The face of this target that the binder must cover is largely greasy and aromatic, yet polar and acidic groups are set among the rings. A binder has to bury flat hydrophobic surface without crowding it, and must also satisfy the polar groups that it covers. The target is a NusG-like N-terminal domain-containing protein from *Roseburia intestinalis*, and the binder is a nanobody, a single antibody domain that makes contact mainly through three loops, CDR1 to CDR3. Structures and binding outcomes alike were computed here; none was measured in a laboratory.

Target sequence: MEQSLVWYPVQSNEERAYIVKNKWQLKKFNRIFGCEAFIYPALYVNFFGEFTPVDIKSISSYEKLGYKIIKL

Starting nanobody: QVQLQQSGGGLVQAGGSLRLSCAASGRTSSIAAVGWFRQAPGKEREFVGGILEVDNKITYADSVRGRFTISRDDAKATVYLQMNSLKPEDTAVYYCATETSVLRGGRNVLTEIWGQGTQVTVSS

Predicted structure:
Amino acid sequence: MEQSLVWYPVQSNEERAYIVKNKWQLKKFNRIFGCEAFIYPALYVNFFGEFTPVDIKSISSYEKLGYKIIKL
Amino acid sequence: QVQLQQSGGGLVQAGGSLRLSCAASGRTSSIAAVGWFRQAPGKEREFVGGILEVDNKITYADSVRGRFTISRDDAKATVYLQMNSLKPEDTAVYYCATETSVLRGGRNVLTEIWGQGTQVTVSS
């Protein structure tokens, strides 16, 4: 069976993005979501059931669109 | 208030190529993300790849990485899925979908808008 990359449960009507600034927050993020993210600093944006790291400077743009911004 | 029109698709032999299009109309500046999905008969719909519009960040499922390419033409408000080195297991109905920002109760929230689907059949 081909493995899907959808490894993060996400509520369908609440898109979230997580601020990960350093290695400690990255470790916490990976523990919480059961993943092996390796990029920081970054904003991890939920993207159709997957997290995608983007430039942390984009926080306000995602918040304006309706994403919930979460600090770890 | 965003509508999606898909085009492309059809029958192709293994090893061949196709380009799918997902054209958006309406309030296209409210689109936050565009994703491609596929569903083969009797299987669950699966993510193929997509783009985050704010950052122009593109992501692919492992099964298509290196064979499929997502691109965008902003003037046409269209996202493309270029599919190369096609295999019979790529046979499916392909959907594009958006995460679209809409105003509800004085604040922006995200909603999903889906295209109509297009059949891709890869013969051996």

Both chains are numbered sequentially from their first residue, so the nanobody numbers do not follow an antibody scheme. In the starting model, CDR2 lay over the target's Val45, Phe47, Thr52, Val54 and Tyr62, and binder Asp55 hydrogen-bonded to target Ser58 and Tyr62. CDR3 ran past target Glu15, Phe48 and the loop at Leu65 to Tyr67. CDR1 contributed two small residues, Ala32 and Ala33, against target Leu65 and Phe47. Each design below was compared with the running best at that point.

## Design 1: Asp55→Ser and Asn108→Leu

The first design combined Asp55→Ser in CDR2 with Asn108→Leu in CDR3. It was predicted to be a much looser binder than the running best, which stayed the starting nanobody. Asp55 had packed on target Val54 and Tyr62 and hydrogen-bonded to Ser58 and Tyr62, while Asn108 had hydrogen-bonded to the backbone of target Lys64. The model reached no reliable placement for either new residue. Serine is shorter and uncharged, and leucine cannot hydrogen-bond through its side chain, so polar contacts were probably lost at both sites.

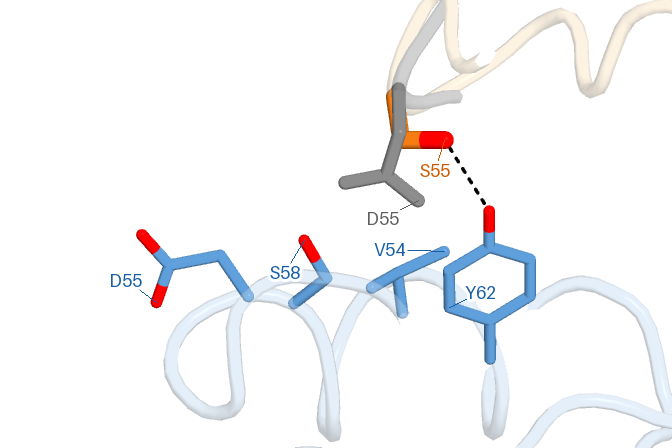
Asp55→Ser beside target residues Val54, Asp55, Ser58 and Tyr62, with the old side chain in gray, the new one in orange and the target in blue. Only one of the repeated predictions is pictured each time, with dashes for its possible hydrogen bonds; some don't hold up in repeat predictions, and the text doesn't count them.

## Design 2: Lys57→Arg and Leu110→Arg

Here Lys57→Arg in CDR2 was joined by Leu110→Arg in CDR3. The doubly mutated binder was predicted to grip the target far less tightly, and the running best was kept. Lys57 had packed on target Thr52 and Val54, and Leu110 on Glu15, Gly66 and Tyr67; neither arginine could be placed with confidence. Lys57→Arg kept the positive charge, whereas Leu110→Arg put a charge where a greasy side chain had packed, which may have been the more disruptive change.

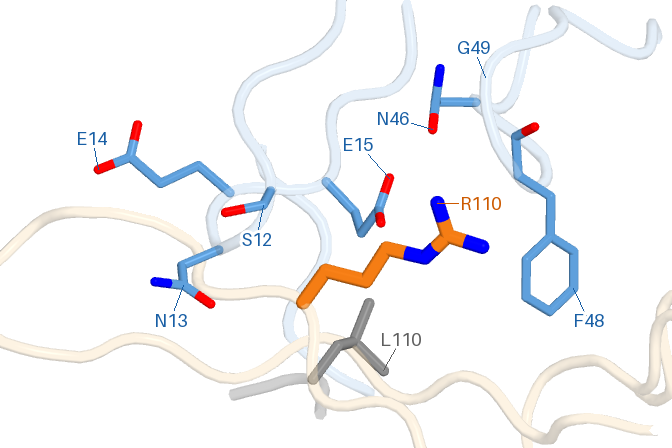
Leu110→Arg, laid onto the earlier design's pose, near target residues Asn13, Glu14, Glu15 and Phe48.

## Design 3: Ala33→Phe and Ile51→Phe

This design placed two phenylalanines close together, through Ala33→Phe in CDR1 and Ile51→Phe in CDR2. Modelled in complex with the target, it was seemingly a much weaker binder, and the running best did not change. Ala33 had packed on target Phe47, which Ile51 only grazed. No dependable pose emerged for the variant. Two added rings probably needed more room than this part of the interface offered.

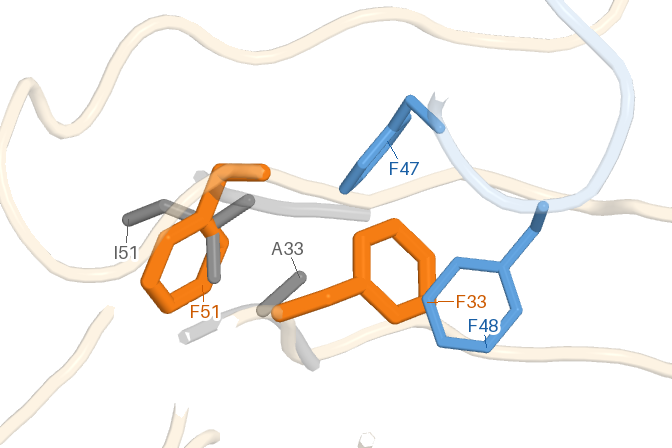
Ala33→Phe and Ile51→Phe, laid onto the earlier design's pose, facing target residues Phe47 and Phe48.

## Design 4: Gly35→Ala and Ala97→Leu

Gly35→Ala in CDR1 and Ala97→Leu in CDR3 each enlarged a small residue. After these mutations the predicted affinity was about the same, so the running best was retained. Ala35 now packed on target Phe48, which Gly35 had merely brushed, and Leu97 kept the contact with Phe48 that Ala97 had made. Elsewhere, the binder's own Phe47 lost its packing on the target's Phe47. The gain and the loss may roughly have cancelled.

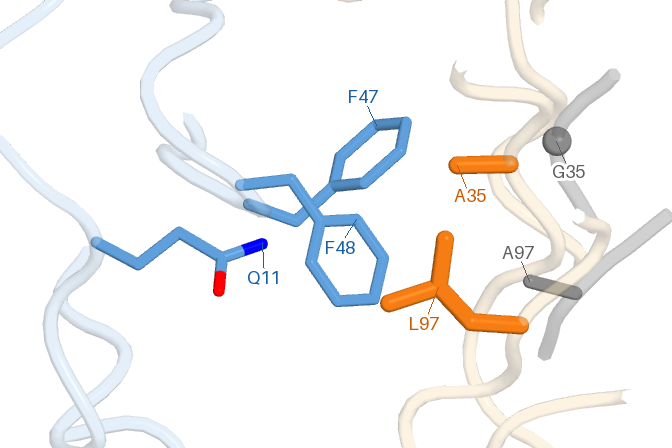
Gly35→Ala and Ala97→Leu beside target residues Gln11, Phe47 and Phe48.

## Design 5: Ser101→Phe and Asn108→Met

Both mutations, Ser101→Phe and Asn108→Met, fell in CDR3. Incorporating them was predicted to boost affinity by a large margin, and this design became the running best. Ser101 had packed on target Leu65 and hydrogen-bonded to its backbone; Phe101 instead packed on Glu15, Leu65, Gly66 and Tyr67. Met108 had no lasting contact, and the hydrogen bond from Asn108 to the Lys64 backbone was gone. The pose shifted: binder Ala32 moved from Leu65 to Tyr67, and Glu99 gained a hydrogen bond to the backbone of Phe48, while binder Phe47 and Val54 lost contacts with target Glu50 and Ser61. The broad aromatic surface of Phe101 probably helped, though the two mutations were not tested apart.

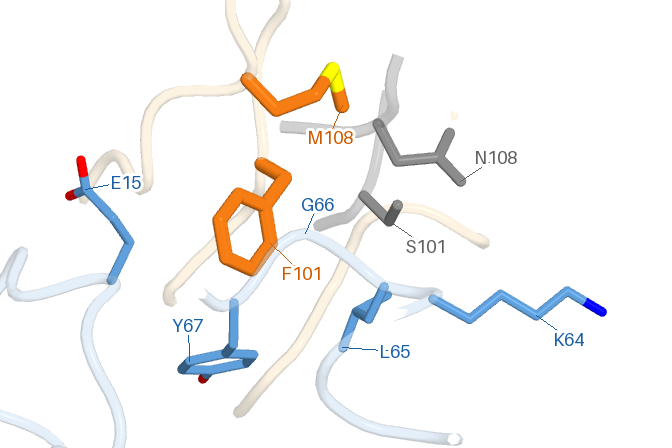
Ser101→Phe and Asn108→Met near target residues Glu15, Lys64, Leu65, Gly66 and Tyr67.

## Design 6: Ala33→Ser and Glu53→Leu

The next design carried Ala33→Ser in CDR1 and Glu53→Leu in CDR2. It was predicted to be a tighter binder than the running best, and it took that place. Ser33 packed on target Phe47 just as Ala33 had, and residue 53 had no steady contact with the target before or after. The modelled contacts therefore do not explain the gain, nor do they show which mutation brought it.

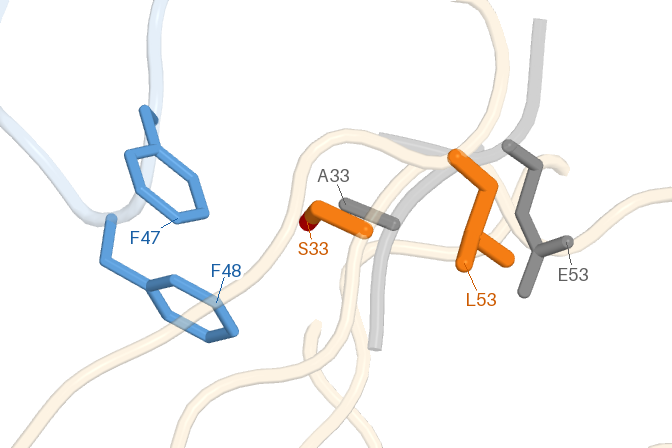
Ala33→Ser and Glu53→Leu, with target residues Phe47 and Phe48.

## Design 7: Ser33→Ala and Asp55→Lys

Ser33→Ala restored the starting residue in CDR1, while Asp55→Lys reversed a charge in CDR2. In this form the binder was predicted to hold the target far less tightly, and the running best stood. Ser33 had packed on target Phe47; Asp55 had packed on Val54 and Tyr62 and hydrogen-bonded to Ser58 and Tyr62. The variant gave no trustworthy pose. Since alanine at position 33 had been modelled confidently in earlier designs, the charge reversal is the likelier cause.

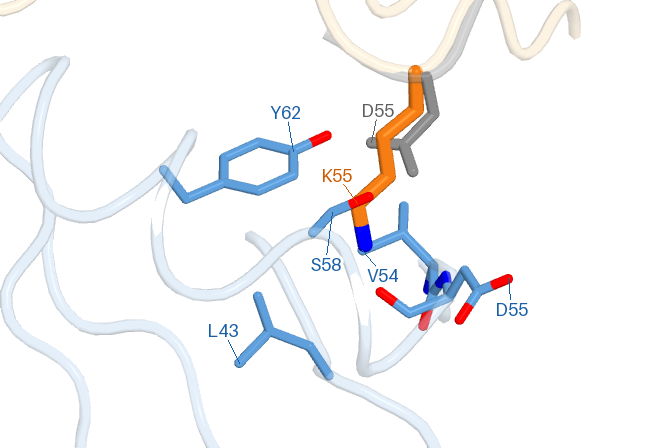
Asp55→Lys, laid onto the earlier design's pose, near target residues Val54, Asp55, Ser58 and Tyr62.

## Design 8: Gly50→Phe and Thr59→Asn

Both mutations lay in CDR2: Gly50→Phe and Thr59→Asn. The variant, modelled in complex with the target, was seemingly a much weaker binder, and it was not carried forward. Gly50 and Thr59 had each only grazed target Phe47. Phe50 touched Thr52 just as lightly, Asn59 had no steady contact, and binder Ala32 lost its packing on target Tyr67. The bulk of Phe50 may have disturbed the fit, but these small changes in contact do not fully account for so large a drop.

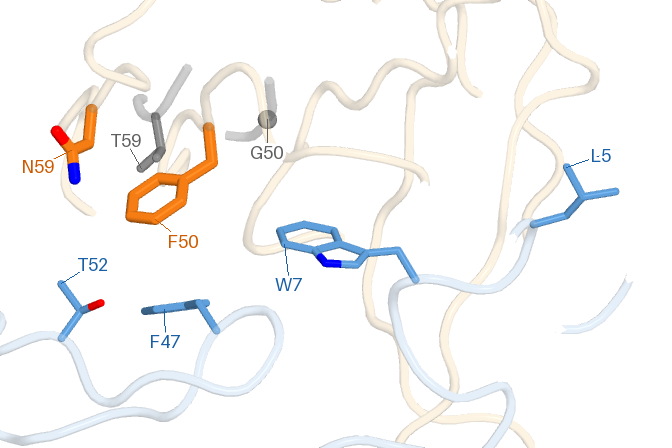
Gly50→Phe and Thr59→Asn beside target residues Leu5, Trp7, Phe47 and Thr52.

## Design 9: Gly35→Tyr and Ile51→Leu

Gly35→Tyr in CDR1 was combined with Ile51→Leu in CDR2. After this pair of mutations the predicted affinity was much lower, and the running best remained in place. Gly35 had only skimmed target Phe48, and Ile51 target Phe47; neither replacement could be positioned reliably. Leucine is about the size of isoleucine, so the large tyrosine in place of glycine is the likelier source of trouble.

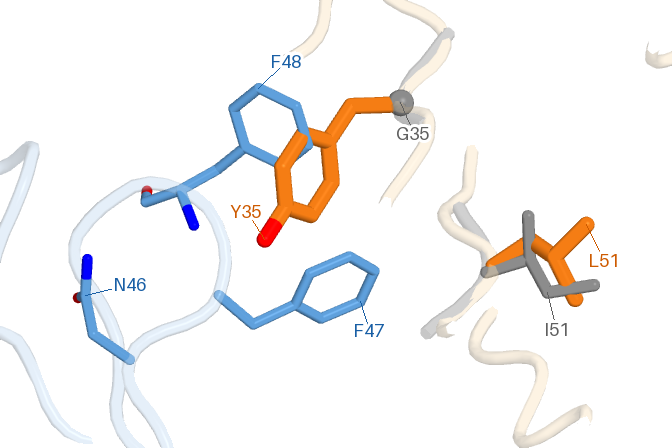
Gly35→Tyr and Ile51→Leu, laid onto the earlier design's pose, near target residues Asn46, Phe47 and Phe48.

## Design 10: Ser33→Asn and Gly35→Asn

Two asparagines entered CDR1 through Ser33→Asn and Gly35→Asn. Incorporating them was predicted to reduce affinity sharply, so the running best was unchanged. Ser33 had packed on target Phe47, and Gly35 had lain lightly against Phe48. With both asparagines present, the modelled complex was no longer well defined. Both side chains were larger than those they replaced, and polar groups were probably poorly matched to the two phenylalanines.

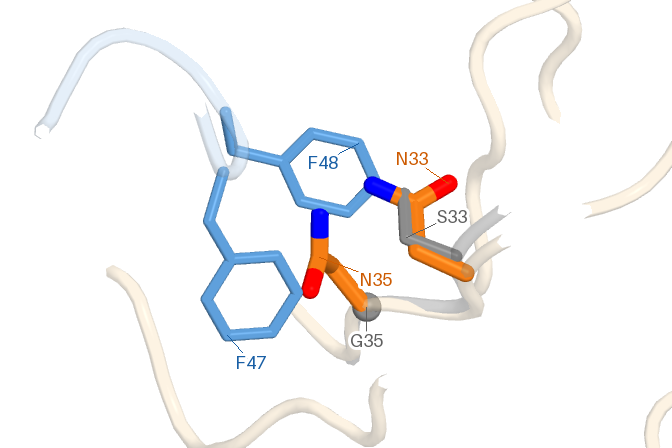
Ser33→Asn and Gly35→Asn, laid onto the earlier design's pose, facing target residues Phe47 and Phe48.

## Design 11: Asp55→Arg and Phe101→Asp

This design paired Asp55→Arg in CDR2 with Phe101→Asp in CDR3. The binder was predicted to be far looser than the running best, which was kept. Asp55 had supplied the hydrogen bonds to target Ser58 and Tyr62, and Phe101 had packed on Glu15, Leu65, Gly66 and Tyr67. No confident arrangement was found for either replacement. Asp101 would have set a negative charge near target Glu15 in place of a greasy ring, so both mutations probably did harm.

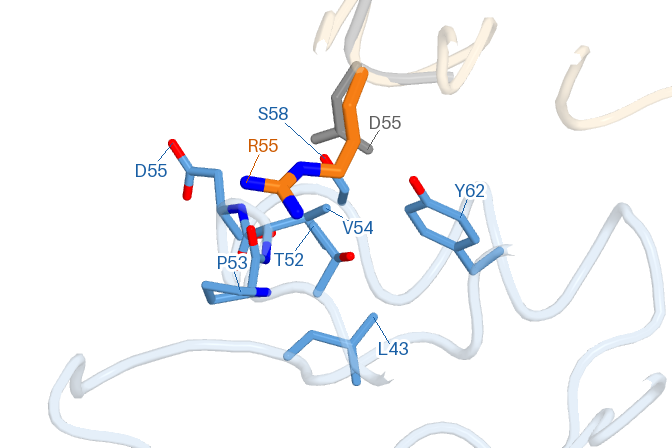
Asp55→Arg, laid onto the earlier design's pose, near target residues Pro53, Val54, Asp55, Ser58 and Tyr62.

## Design 12: Ala32→Phe and Leu52→Ile

Ala32→Phe enlarged a CDR1 residue, and Leu52→Ile exchanged one greasy CDR2 side chain for another. This form was predicted to grip the target about as tightly as before, and the running best was not replaced. Phe32 packed on target Tyr62, Leu65 and Tyr67, where Ala32 had reached only Tyr67. Ile52 kept Phe47 but lost Thr52. As the pose shifted, binder Val54 gained Leu65, Lys57 gained Val54 and Phe101 gained Asn13; Phe101 lost Leu65 and Gly66, and Asp55 lost its hydrogen bond to Ser58. The new aromatic contacts were probably offset by those losses.

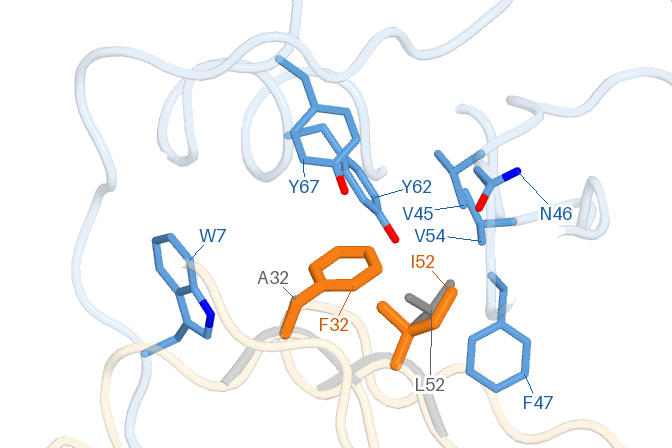
Ala32→Phe and Leu52→Ile, with the old binder laid onto the new pose, near target residues Phe47, Val54, Tyr62 and Tyr67.

## Design 13: Leu52→Ile and Glu112→Val

Leu52→Ile appeared again, now with Glu112→Val in CDR3. Modelled in complex with the target, the variant was seemingly a stronger binder, and it became the running best. Ile52 packed on target Phe47, Thr52, Val54 and Tyr62, whereas Leu52 had reached only the first two. Val112 brushed Trp7, Val10 and Phe48, where Glu112 had lightly touched Ser12, Asn13 and Phe48. Binder Asp55 also gained a hydrogen bond to the backbone of target Asp55. An uncharged residue probably suited the greasier surroundings of position 112, but the two contributions cannot be separated.

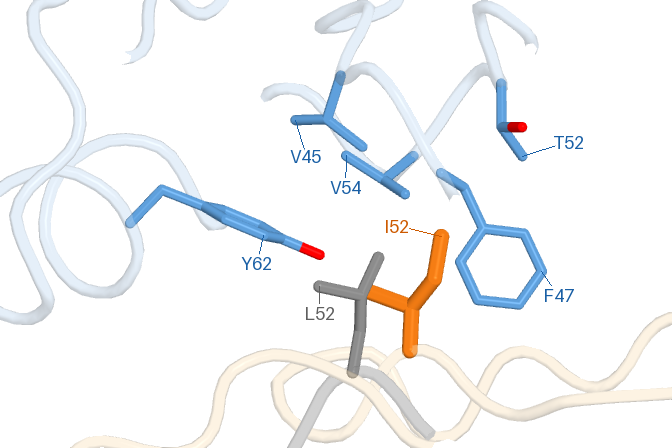
Leu52→Ile beside target residues Val45, Phe47, Thr52, Val54 and Tyr62.

## Design 14: Asp55→Arg and Val109→Ser

Asp55→Arg returned, this time beside Val109→Ser in CDR3. After these mutations the predicted affinity was much lower, and the running best held. Asp55 had by now added the backbone of target Asp55 to its hydrogen bonds with Ser58 and Tyr62, despite the like charge of the target's aspartate nearby. Val109 had packed on Asn13. Neither substitute settled into a credible position. Loss of the negative charge at position 55 is a plausible cause, though serine also gave up greasy surface.

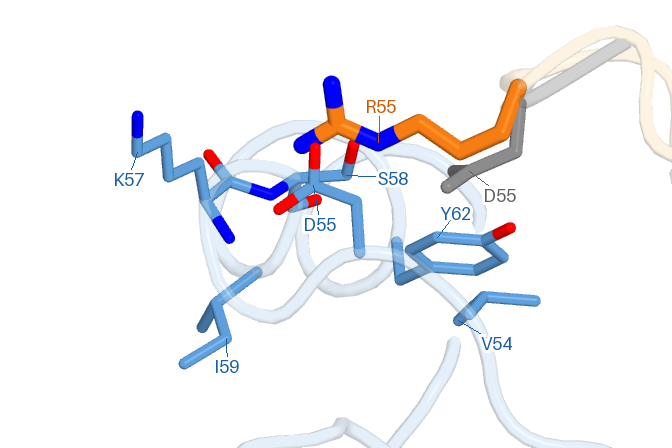
Asp55→Arg, laid onto the earlier design's pose, near target residues Val54, Asp55, Ser58 and Tyr62.

## Design 15: Asp55→Asn and Ala97→Val

Asp55→Asn, a change of charge with little change of size, was made together with Ala97→Val in CDR3. Incorporating the pair was predicted to reduce affinity greatly, and the running best was left as it was. Asp55 had held target Val54, Ser58, Tyr62 and the Asp55 backbone, and Ala97 had packed on Phe48; the pose of the variant could not be trusted. Asparagine can still hydrogen-bond, which suggests that the negative charge itself mattered, unless Val97 was at fault.

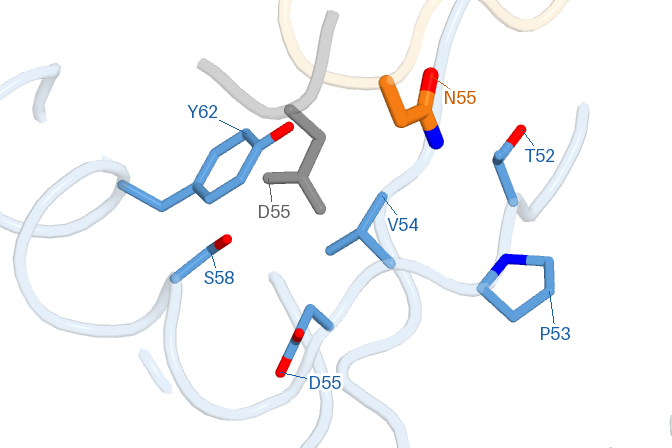
Asp55→Asn near target residues Pro53, Val54, Asp55, Ser58 and Tyr62.

## Design 16: Val109→Ile and Leu110→Ile

Two neighbouring CDR3 residues were exchanged for isoleucine, Val109→Ile and Leu110→Ile. The binder was predicted to be on par with the running best, which was therefore retained. Ile109 packed on target Asn13 as Val109 had, and Ile110 on Glu15 as Leu110 had. Similar greasy side chains probably filled much the same space.

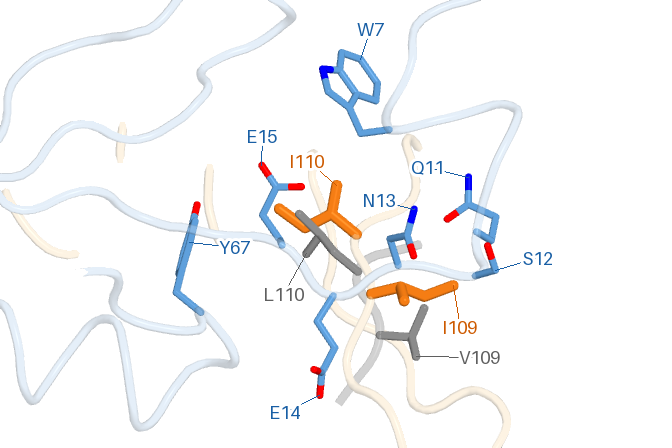
Val109→Ile and Leu110→Ile beside target residues Ser12, Asn13, Glu14, Glu15 and Tyr67.

## Design 17: Ser29→Asn and Asp55→Arg

Here Ser29→Asn in CDR1 accompanied Asp55→Arg in CDR2. The resulting binder was predicted to grip the target far less tightly, and the running best stayed. Ser29 had only grazed target Leu65, whereas Asp55 had carried the hydrogen bonds to Ser58, Tyr62 and the Asp55 backbone. The variant yielded no firm pose. With so little contact at position 29, the loss of the aspartate's charge is again the likelier reason.

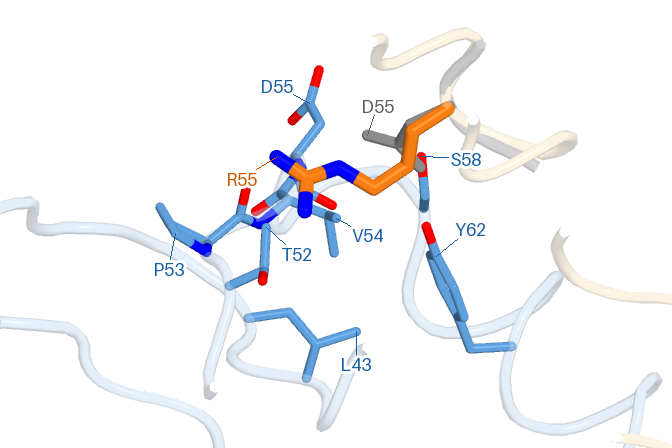
Asp55→Arg, laid onto the earlier design's pose, with target residues Thr52, Val54, Asp55, Ser58 and Tyr62.

## Design 18: Phe101→Tyr and Val109→Pro

Phe101→Tyr added a hydroxyl group to the CDR3 ring, and Val109→Pro altered the same loop. The variant, modelled in complex with the target, was seemingly a much weaker binder, and the running best was kept. Tyr101 packed only on target Glu15, losing Leu65, Gly66 and Tyr67, and Pro109 lost Asn13. In the shifted pose Ile52 gave up Thr52 and Val54, and Asp55 its hydrogen bond to the backbone of target Asp55. Binder Val54 gained Leu65, Lys57 gained Val54, and the backbone of Met108 hydrogen-bonded to Ser12. Proline's rigidity may have forced the loop to move, but the tyrosine cannot be excluded.

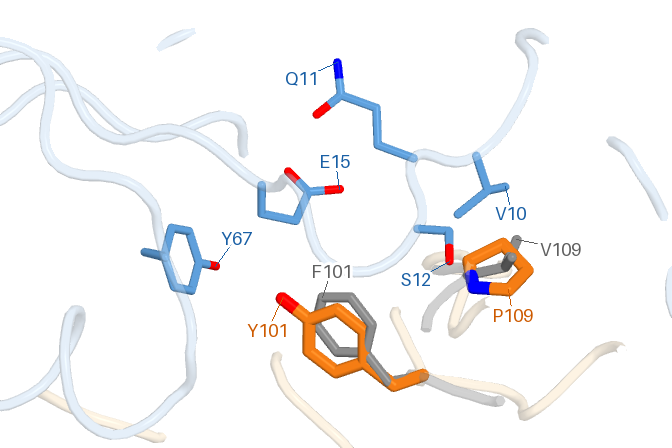
Phe101→Tyr and Val109→Pro, with the old binder laid onto the new pose, near target residues Val10, Ser12, Glu15 and Tyr67.

## The best design

The best design overall was the one that introduced Leu52→Ile and Glu112→Val. It also carried Ser101→Phe, Asn108→Met, Ala33→Ser and Glu53→Leu, and was predicted to bind far more tightly than the starting nanobody.

Best nanobody: QVQLQQSGGGLVQAGGSLRLSCAASGRTSSIASVGWFRQAPGKEREFVGGIILVDNKITYADSVRGRFTISRDDAKATVYLQMNSLKPEDTAVYYCATETFVLRGGRMVLTVIWGQGTQVTVSS

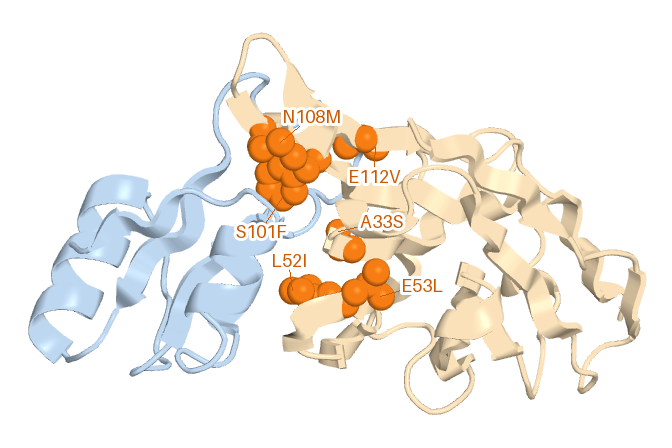
The whole final complex, with the target in pale blue, the binder in pale orange and the side chains that differ from the start as orange spheres.

## What this target wants from a binder

The predictions favored an aspartate at binder position 55 above all. Serine, asparagine, lysine and arginine there all coincided with large predicted losses, across six different partner mutations. None was tested alone, but every one removed the negative charge from the site facing target Val54, Ser58 and Tyr62.

At position 101 they favored phenylalanine, which covered target Glu15, Leu65, Gly66 and Tyr67. Aspartate and tyrosine fared much worse, each with a partner that may share the blame. Greasy, branched side chains suited positions 52, 109 and 110: isoleucine at 52 was at least as good as leucine in both pairings, and isoleucine was tolerated at 109 and 110. Arginine at 110, and serine or proline at 109, appeared only in designs that fell far behind.

Opposite target Phe47 and Phe48, small residues were the safer choice. Alanine or serine served at position 33, and glycine or alanine at 35, whereas designs with phenylalanine or asparagine at 33, or tyrosine or asparagine at 35, did poorly. Phenylalanine at position 50 is likewise best avoided. Position 32 had more room, since phenylalanine was accepted there without a net gain.

Methionine at 108, leucine at 53 and valine at 112 came in with predicted improvements but made little or no direct contact, so their own value remains open. Overall, the predictions favor keeping the charge at position 55, placing greasy surface on the aromatic patch, and adding no bulk where the binder already lies close to the target's phenylalanines.